# Shaping a nanobody against the loops of MsrB

How do you hold a surface made mostly of loops, where acidic side chains sit among small residues and exposed backbone? A binder has to replace the water around those polar groups with well-placed partners while still fitting closely. That is the problem at this site on bacterial peptide methionine sulfoxide reductase MsrB, an enzyme that repairs oxidized methionine. All structures and binding effects here are computed, not measured in a laboratory.

Target: MKKIDKPDEYWQEHLTDEQYHICRLRGTELPFSGTLLHHRESGNYLCTCCKTPLFSHQNKYDSGCGWPSFDAPLSADVIRYLPDDSHGMQRTEIRCAACDSHLGHVFEDGPAATTGERYCVNSVSLYFRGDSVS

Starting nanobody: QVQLVESGGGLVRTGGSLRLSCAASGSSSSLRGMKWYRQAPGLQREWIATISLLGKIHYASSVEGRFTGSRENEETVYLYLNNLEPEDTAVYYCEVRSLATRETYWGQGTQVTVSS

Co-folded model of the target and the binder:
């Protein structure tokens, strides 16, 4: 996968203030506030910053946690995993592997019937692209 | 494209223990949600455990406390079967999903037989 290496000024100019805060400064949208939380249409969820496809609707589920949740990414290569001990918690941060955009965190309390994983992702970090072009 | 091989089954007396292993080969870096199932003669397959990529293990209530899973690496998981009873007699299968192929793969199974 091709890396996308742009200076911060590029992102400041091409993202809204909210997108920049969340994607580049590692902010978190308020729980239950994101536009994609209950989104169920068929398609893929792309990185807001670089448009790399990250998740499929097929992996999206309602976790009750207040953010869009997925049980797997589209590919192992599209997610970068980093330790995060901020706020007195030990969590695993997830980022877009292409452009390093902050997405959220992955947890191990996901559905046992599939992967056991829960990718908890800010709606602002995602751009939805539907399967059908009609 | 992914092959799974279960091993470690055998004949054991009631109260005994076994260690099962499941090893994946092929495009293993894309594997998610390695799971253990079992199937007794004449019954449907029963889910018994899921091992996440990060190593947490989810158990079915029927085996919780007696069976313990672990992940050695992305390609190999174990299932320790303790305090075995005749009802645990089954073929034990592992299953995994590949993100690369978007397909689910099953092993051939390993027989566990618990004698009274």
């Amino acid at each position: 996968m091709k890396k996308i290496d742009k200076p911060d000024e590029y992102w400041q100019e091409h993202l809204t203030d909210e997108q920049y805060h969340i994607c580049r400064l590692r902010g978190t949208e308020l729980p239950f506030s994101g536009t994609l939380l209950h989104h169920r249409e068929s398609g893929n969820y792309l990185c807001t910053c670089c448009k790399t496809p990250l998740f499929s609707h097929q992996n999206k589920y309602d976790s009750g946690c207040g953010w869009p949740s997925f049980d797997a990414p589209l590919s192992a290569d599209v997610i970068r995993y980093l330790p995060d001990d901020s706020h007195g918690m030990q969590r695993t941060e997830i980022r877009c592997a292409a452009c390093d955009s902050h997405l959220g965190h992955v947890f191990e309390d996901g559905p046992a019937a599939t992967t056991g994983e829960r990718y908890c992702v800010n709606s602002v970090s995602l751009y939805f692209r539907g399967d059908s072009v009609s | 494209q992914v092959q799974l091989v279960e091993s470690g089954g055998g004949l054991v007396r009631t109260g005994g223990s076994l260690r099962l292993s499941c090893a994946a080969s092929g495009s293993s870096s894309s594997l998610r949600g390695m799971k253990w199932y079992r199937q007794a003669p004449g019954l449907q397959r029963e889910w018994i455990a899921t091992i996440s990529l990060l190593g947490k293990i989810h158990y079915a209530s029927s085996v919780e406390g007696r069976f313990t899973g672990s992940r050695e690496n992305e390609e190999t998981v174990y299932l320790y079967l303790n305090n075995l009873e005749p009802e645990d007699t089954a073929v034990y299968y592992c299953e995994v999903r590949s993100l690369a192929t978007r397909e689910t793969y099953w092993g051939q199974g390993t027989q566990v037989t618990v004698s009274s």

Numbering is sequential along each chain rather than by an antibody scheme. Every substitution is in the binder and is made on the current lead, initially the starting nanobody, which has no reliably modelled binding position.

## Design 1: Ser52Thr

Against the target, the Ser52Thr form is predicted to perform better than the starting nanobody. In CDR2, Thr52 hydrogen-bonds to the target's Glu108 and rests against its Gly116 and Glu117. Threonine keeps serine's hydroxyl and adds a methyl group, which may fill space and steady the hydroxyl's orientation. This becomes the current lead.

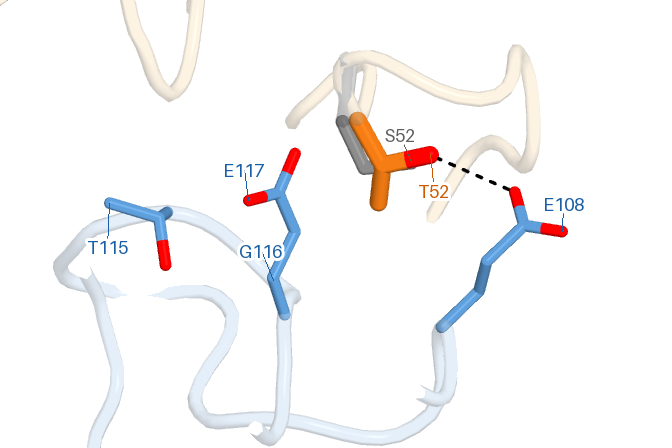
Ser52Thr with target Glu108, Thr115, Gly116 and Glu117, showing the old side chain in gray, the new in orange and target residues in blue. Only one of the repeated predictions is pictured each time, with dashes for its possible hydrogen bonds; the discussion ignores those that don't recur across predictions.

## Design 2: Gly55Thr

In the Gly55Thr variant, predicted recognition of the target is poorer than in the current lead. Gly55, in CDR2, only grazes the target's Glu108, and with threonine the complex has no dependable arrangement. The contacts do not explain why, and the lead keeps glycine.

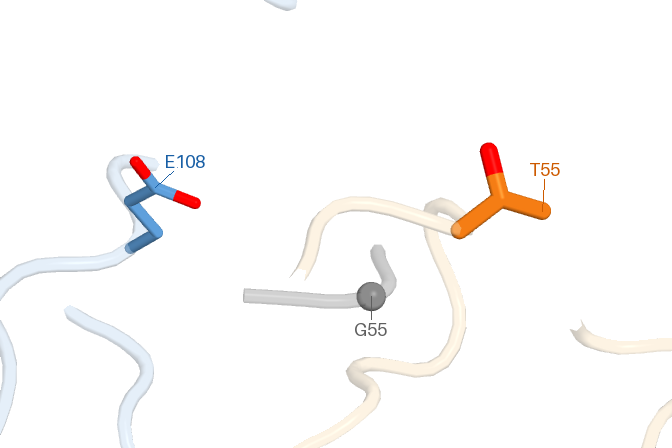
Gly55Thr beside target Glu108.

## Design 3: Gly33Asp/Leu53Ser

The computed binding call for Gly33Asp/Leu53Ser is a large loss. In the lead, Gly33 of CDR1 brushes the target's Thr114 and Thr115, while the backbone of Leu53 in CDR2 hydrogen-bonds to its Glu117. The variant cannot be placed reliably. Aspartate may bring unwelcome bulk and charge to an acidic loop, but the two effects cannot be separated.

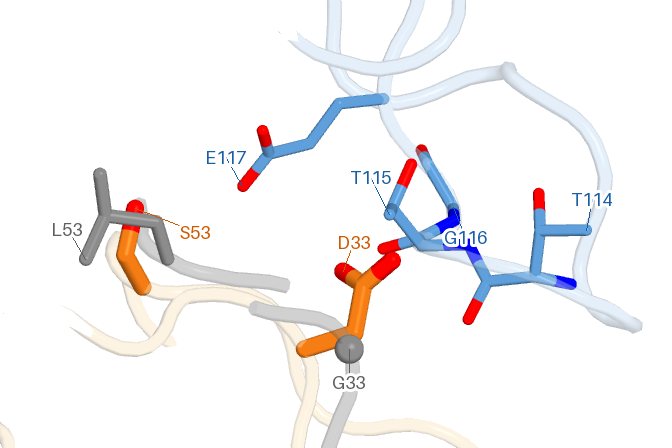
Gly33Asp/Leu53Ser laid onto the earlier pose, with target Thr114, Thr115, Gly116 and Glu117.

## Design 4: Leu53Asn/Gly55Thr

With Leu53Asn/Gly55Thr, the modelled association with the target seems to improve. Asn53 keeps the backbone hydrogen bond to the target's Glu117, and Thr55 now bonds to its Glu108 through both backbone and side chain. The binder's Arg32 also gains a hydrogen bond to target Tyr81, plus close contact and a salt bridge with Glu117.

Thr55 alone was unfavorable, so its value apparently depends on its neighbor. Perhaps a polar residue at 53 lets CDR2 settle where the threonine can reach the carboxylate. Both substitutions are carried forward.

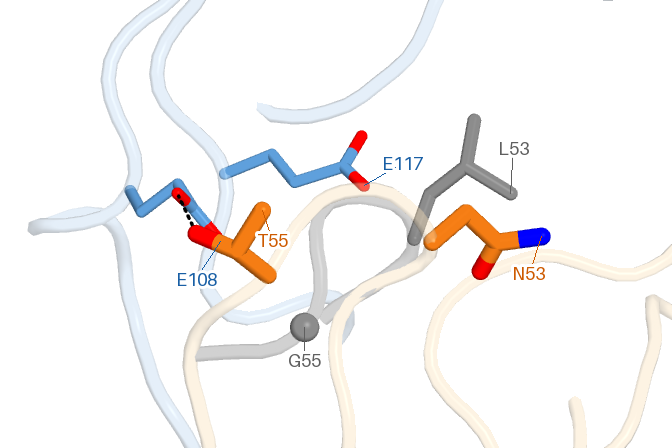
Leu53Asn/Gly55Thr with target Glu108 and Glu117.

## Design 5: Arg32Lys/Arg102Tyr

The Arg32Lys/Arg102Tyr form is predicted to perform far worse than the current lead. Arg32, in CDR1, hydrogen-bonds to the target's Tyr81 and Tyr119, lies against Thr115 and pairs with Glu117. Arg102, in CDR3, bonds to the target's Gln58 and Asn59. The variant has no convincing binding position. Lysine keeps the charge, but neither replacement offers arginine's broad fan of hydrogen-bond donors, and either could be responsible.

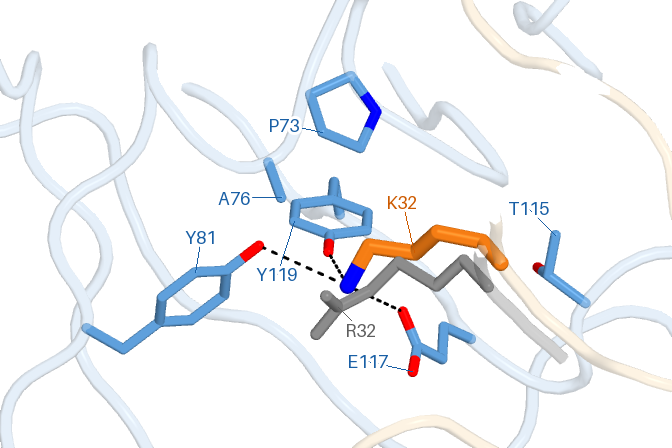
Arg32Lys with target Pro73, Ala76, Tyr81, Thr115, Glu117 and Tyr119.

## Design 6: Gly33Ile/Arg102Ile

In the Gly33Ile/Arg102Ile variant, computed recognition is much poorer than in the current lead, and the binder's placement becomes uncertain. Ile33 puts a branched side chain where glycine skims the target's Thr114 and Thr115. The Ile102 side chain cannot hydrogen-bond to its Gln58 and Asn59. Crowding, lost polar contacts or both could account for this.

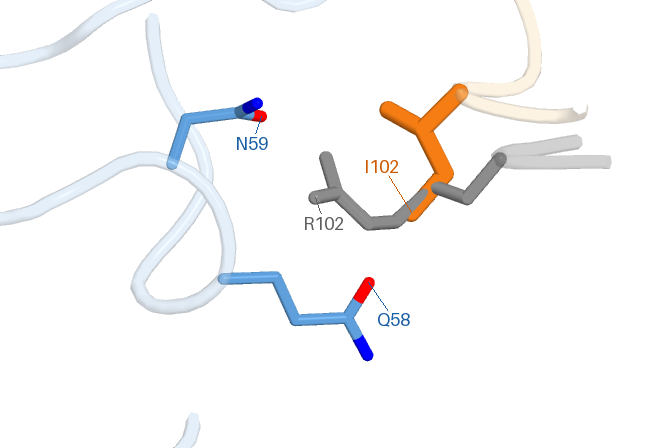
Arg102Ile laid onto the earlier pose, with target Gln58 and Asn59.

## Design 7: Ser30Gly/Arg97Ile

The predicted binding call for Ser30Gly/Arg97Ile is a gain. Neither original residue has a steady target contact. Now Gly30 in CDR1 lightly meets the target's Ala76, and Ile97 in CDR3 sits against its Thr114, whose methyl group plausibly suits a nonpolar neighbor.

Some contacts go: binder Arg32 loses its bond to Tyr119 and its packing with Glu117, and Arg102 no longer lies against Gln58. The pair still becomes the lead, with the credit undivided.

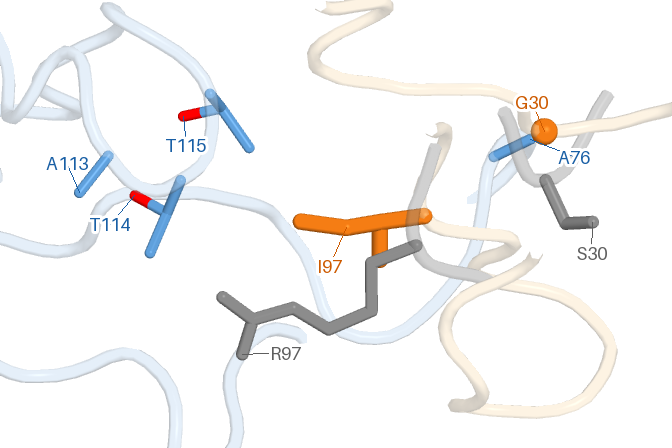
Ser30Gly/Arg97Ile with target Ala76, Ala113, Thr114 and Thr115.

## Design 8: Ile57Thr/Thr101Ser

With Ile57Thr/Thr101Ser, the computed association seems to improve. Neither position 57 in CDR2 nor 101 in CDR3 contacts the target consistently, before or after, so the contacts offer no explanation. An effect on the binder's own loop shapes is possible. Both substitutions join the lead.

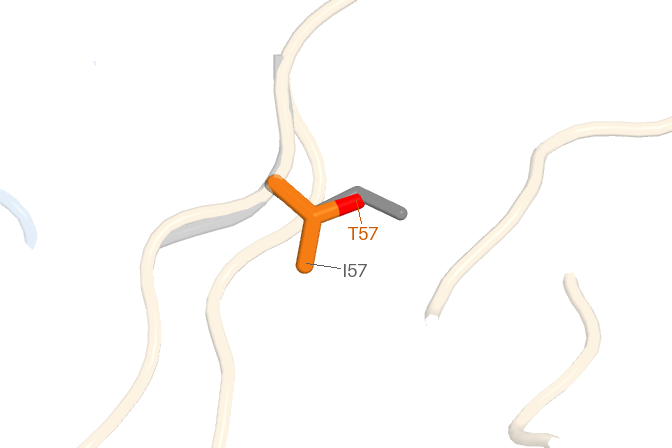
Ile57Thr, with no target residue close enough to be drawn.

## Design 9: Gly30Ser/Asn53Leu

Against the target, Gly30Ser/Asn53Leu is expected to perform far worse than the current lead. Both reversions keep their local contacts: Ser30 grazes the target's Ala76, and the Leu53 backbone bonds to its Glu117. However, binder Thr55 loses its side-chain hydrogen bond to Glu108. That fits the idea that leucine at 53 sits poorly with Thr55, although Ser30 may contribute.

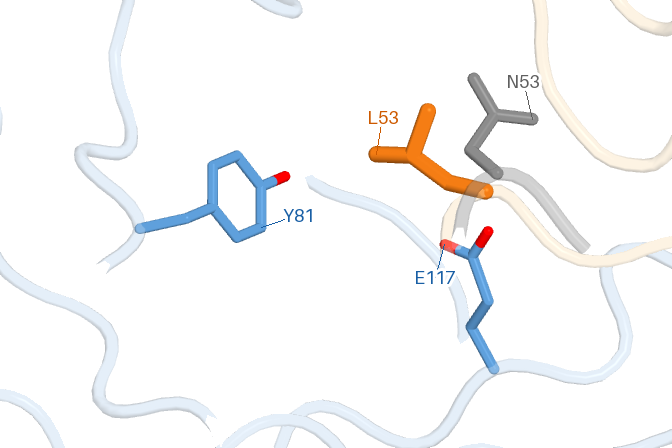
Asn53Leu with target Tyr81 and Glu117.

## Design 10: Asn53Leu/Leu54Ile

In the Asn53Leu/Leu54Ile variant, modelled recognition is far poorer than in the current lead. Leu53 retains the backbone bond to the target's Glu117, and Ile54 in CDR2 covers its Val106 and Glu108 as leucine does. The only contact lost is the bond from binder Arg102 to target Gln58, which hardly explains so large a drop. Leu53 is again a suspect, but isoleucine's different branching could matter too.

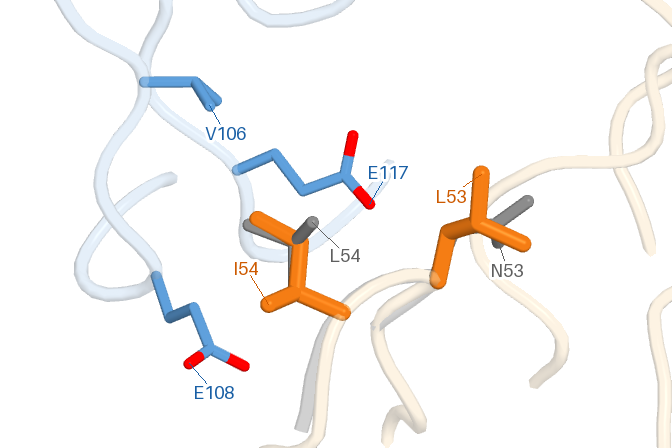
Asn53Leu/Leu54Ile with target Val106, Glu108 and Glu117.

## Design 11: Thr55Gly

The computed binding call for Thr55Gly is a large loss. Threonine's backbone and side-chain hydrogen bonds to the target's Glu108 give way to a glancing contact. This single substitution shows how much Thr55 matters in the current lead, probably because its hydroxyl and backbone NH together cradle the carboxylate.

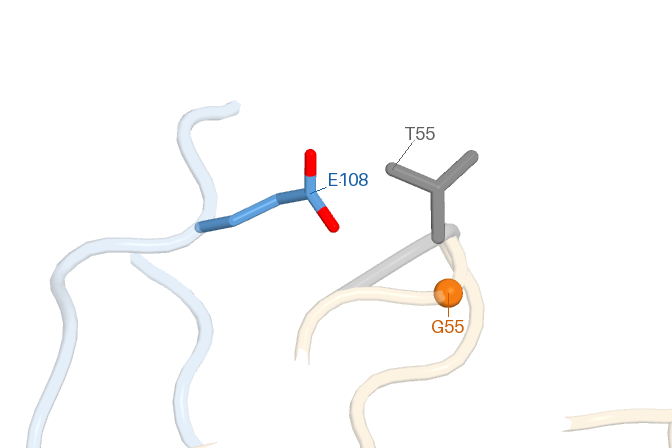
Thr55Gly beside target Glu108.

## Design 12: Asn53Leu/Arg102Leu

With Asn53Leu/Arg102Leu, the predicted association seems to deteriorate sharply, leaving no trustworthy pose. Both positions trade polar groups for hydrocarbon: 53 beside the target's Glu117, and 102 where arginine bonds to its Gln58 and Asn59. Other Leu53 variants of this lead keep a defined pose, which suggests that losing Arg102 adds damage of its own.

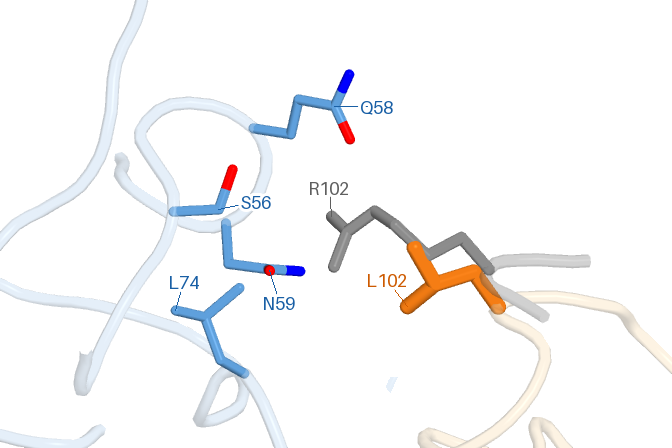
Arg102Leu with target Ser56, Gln58, Asn59 and Leu74.

## Design 13: Gly33Asp/Lys56Ile

The Gly33Asp/Lys56Ile form is predicted to perform much worse than the current lead. Lys56, in CDR2, lies along the target's Glu108 and bonds to it through the backbone. Isoleucine removes a positive charge there, while Asp33 adds a negative one near target Thr114 and Thr115. Both plausibly suit this acidic loop badly, and no clear binding arrangement emerges.

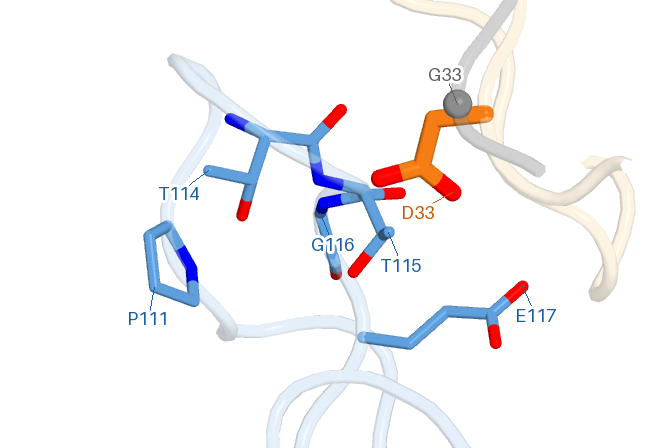
Gly33Asp laid onto the earlier pose, with target Pro111, Thr114, Thr115, Gly116 and Glu117.

## Design 14: Thr50Phe/His58Asn

In the Thr50Phe/His58Asn variant, predicted recognition is far poorer than in the current lead, with no settled placement. Both original CDR2 residues engage the target's main chain. Thr50 bonds to the backbone of Ala112 and nestles against it. His58 bonds to the backbones of Glu108 and Gly116 while contacting Asp109, Ala112 and Gly116. Phenylalanine is bulky and lacks the hydroxyl, and asparagine lacks the ring, so either could spoil the fit.

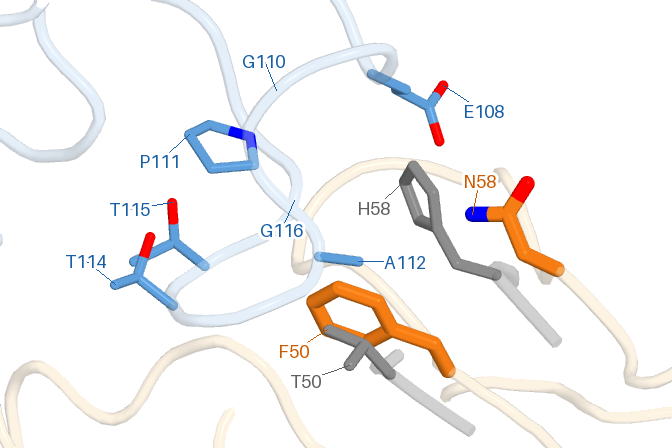
Thr50Phe/His58Asn with target Glu108, Gly110, Pro111, Ala112, Thr114, Thr115 and Gly116.

## Design 15: Asn53Ser

The modelled binding call for Asn53Ser is essentially no change. Serine keeps the backbone bond to the target's Glu117 and adds one from its side chain, while binder Arg102 loses its bond to target Asn59. Position 53 apparently accepts either small polar residue, which points toward Asp33 as the trouble in design 3, although the background differs. The lead keeps asparagine.

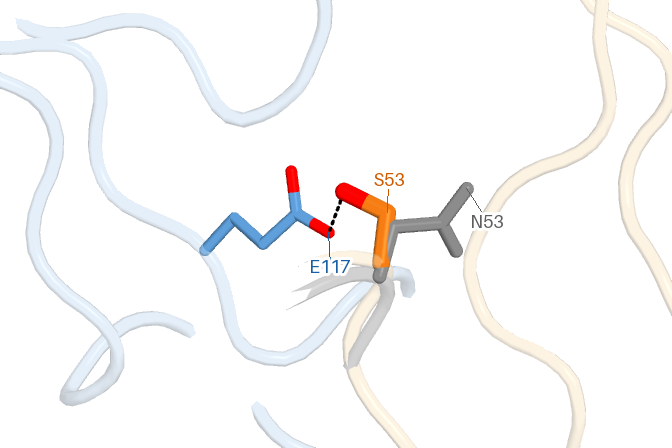
Asn53Ser beside target Glu117.

## Design 16: Gly33Thr/Arg102Asn

With Gly33Thr/Arg102Asn, the computed association seems to deteriorate severely, and the binding position is unresolved. Both replacements can hydrogen-bond, but threonine may crowd the target's Thr114 and Thr115, and asparagine may be too short to reach its Gln58 and Asn59. Neither explanation is tested separately.

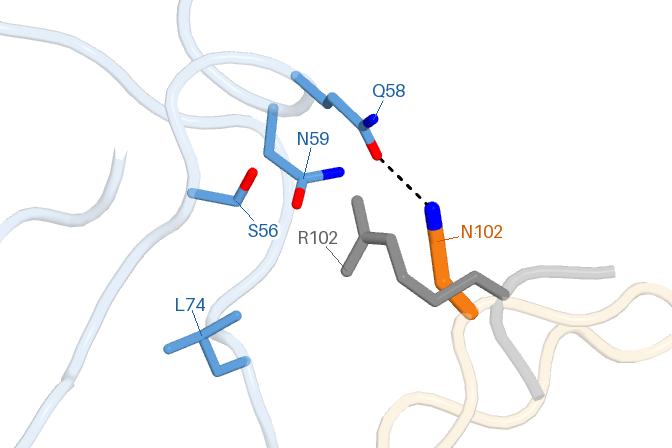
Arg102Asn with target Ser56, Gln58, Asn59 and Leu74.

## Design 17: Ile97Lys/Leu99Glu

Against the target, Ile97Lys/Leu99Glu is predicted to perform far worse than the current lead. In CDR3, Lys97 loses isoleucine's contact with target Thr114. Glu99 leaves leucine's place against Pro73 and Ser75, instead meeting Ala72 and Leu74 and bonding to Asn59. Binder Arg32 regains its bond to target Tyr119. The new hydrogen bonds apparently cannot repay the cost of replacing nonpolar packing with charged groups.

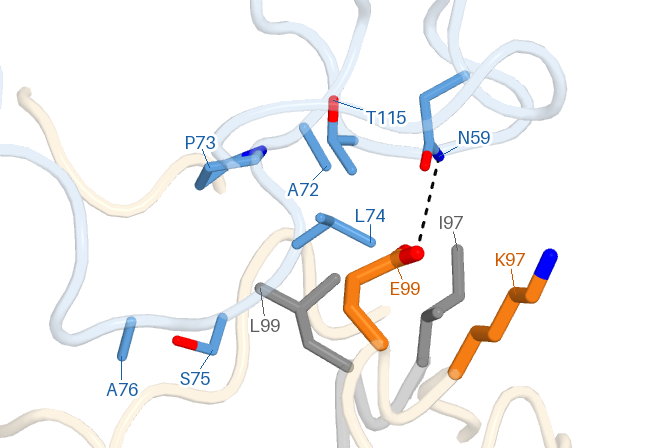
Ile97Lys/Leu99Glu with target Asn59, Ala72, Pro73, Leu74, Ser75, Ala76 and Thr115.

## What this target wants from a binder

The best overall is design 8, carrying Ser30Gly/Ser52Thr/Leu53Asn/Gly55Thr/Ile57Thr/Arg97Ile/Thr101Ser. It is predicted to bind far better than the starting nanobody, with a confidently modelled interface.

Final nanobody: QVQLVESGGGLVRTGGSLRLSCAASGSSSGLRGMKWYRQAPGLQREWIATITNLTKTHYASSVEGRFTGSRENEETVYLYLNNLEPEDTAVYYCEVISLASRETYWGQGTQVTVSS

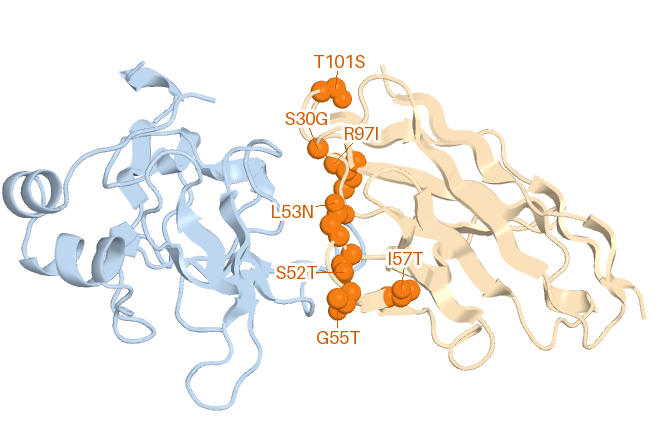
The whole final complex, with the target pale blue, the binder pale orange and side chains that differ from the start as orange spheres.

The predictions favor a CDR2 that grips the target loop from Glu108 to Glu117. Binder Thr52 and Thr55 offer hydroxyls to Glu108, and each is supported by a single substitution. Position 53 does best with a small polar residue, asparagine or serine. Leu54 covers target Val106, Lys56 flanks Glu108, and Thr50 and His58 bond to the loop's backbone. Binder Trp47 and Lys35, never varied, rest against target Ala112 and Ala113 respectively, with Lys35 also bonding to the Thr114 backbone.

Around that core, the favored binder has nonpolar Ile97 against target Thr114 and Leu99 against Pro73 and Ser75. Its Arg32 reaches target Tyr81, and its Arg102 reaches Gln58 and Asn59.

The predictions argue against any of the side chains tried in place of Gly33, leucine at 53 alongside Thr55, charges at 97 and 99, and replacing Thr50, His58, Arg32 or Arg102. Most of those warnings come from paired substitutions, so blame for any one residue remains an inference.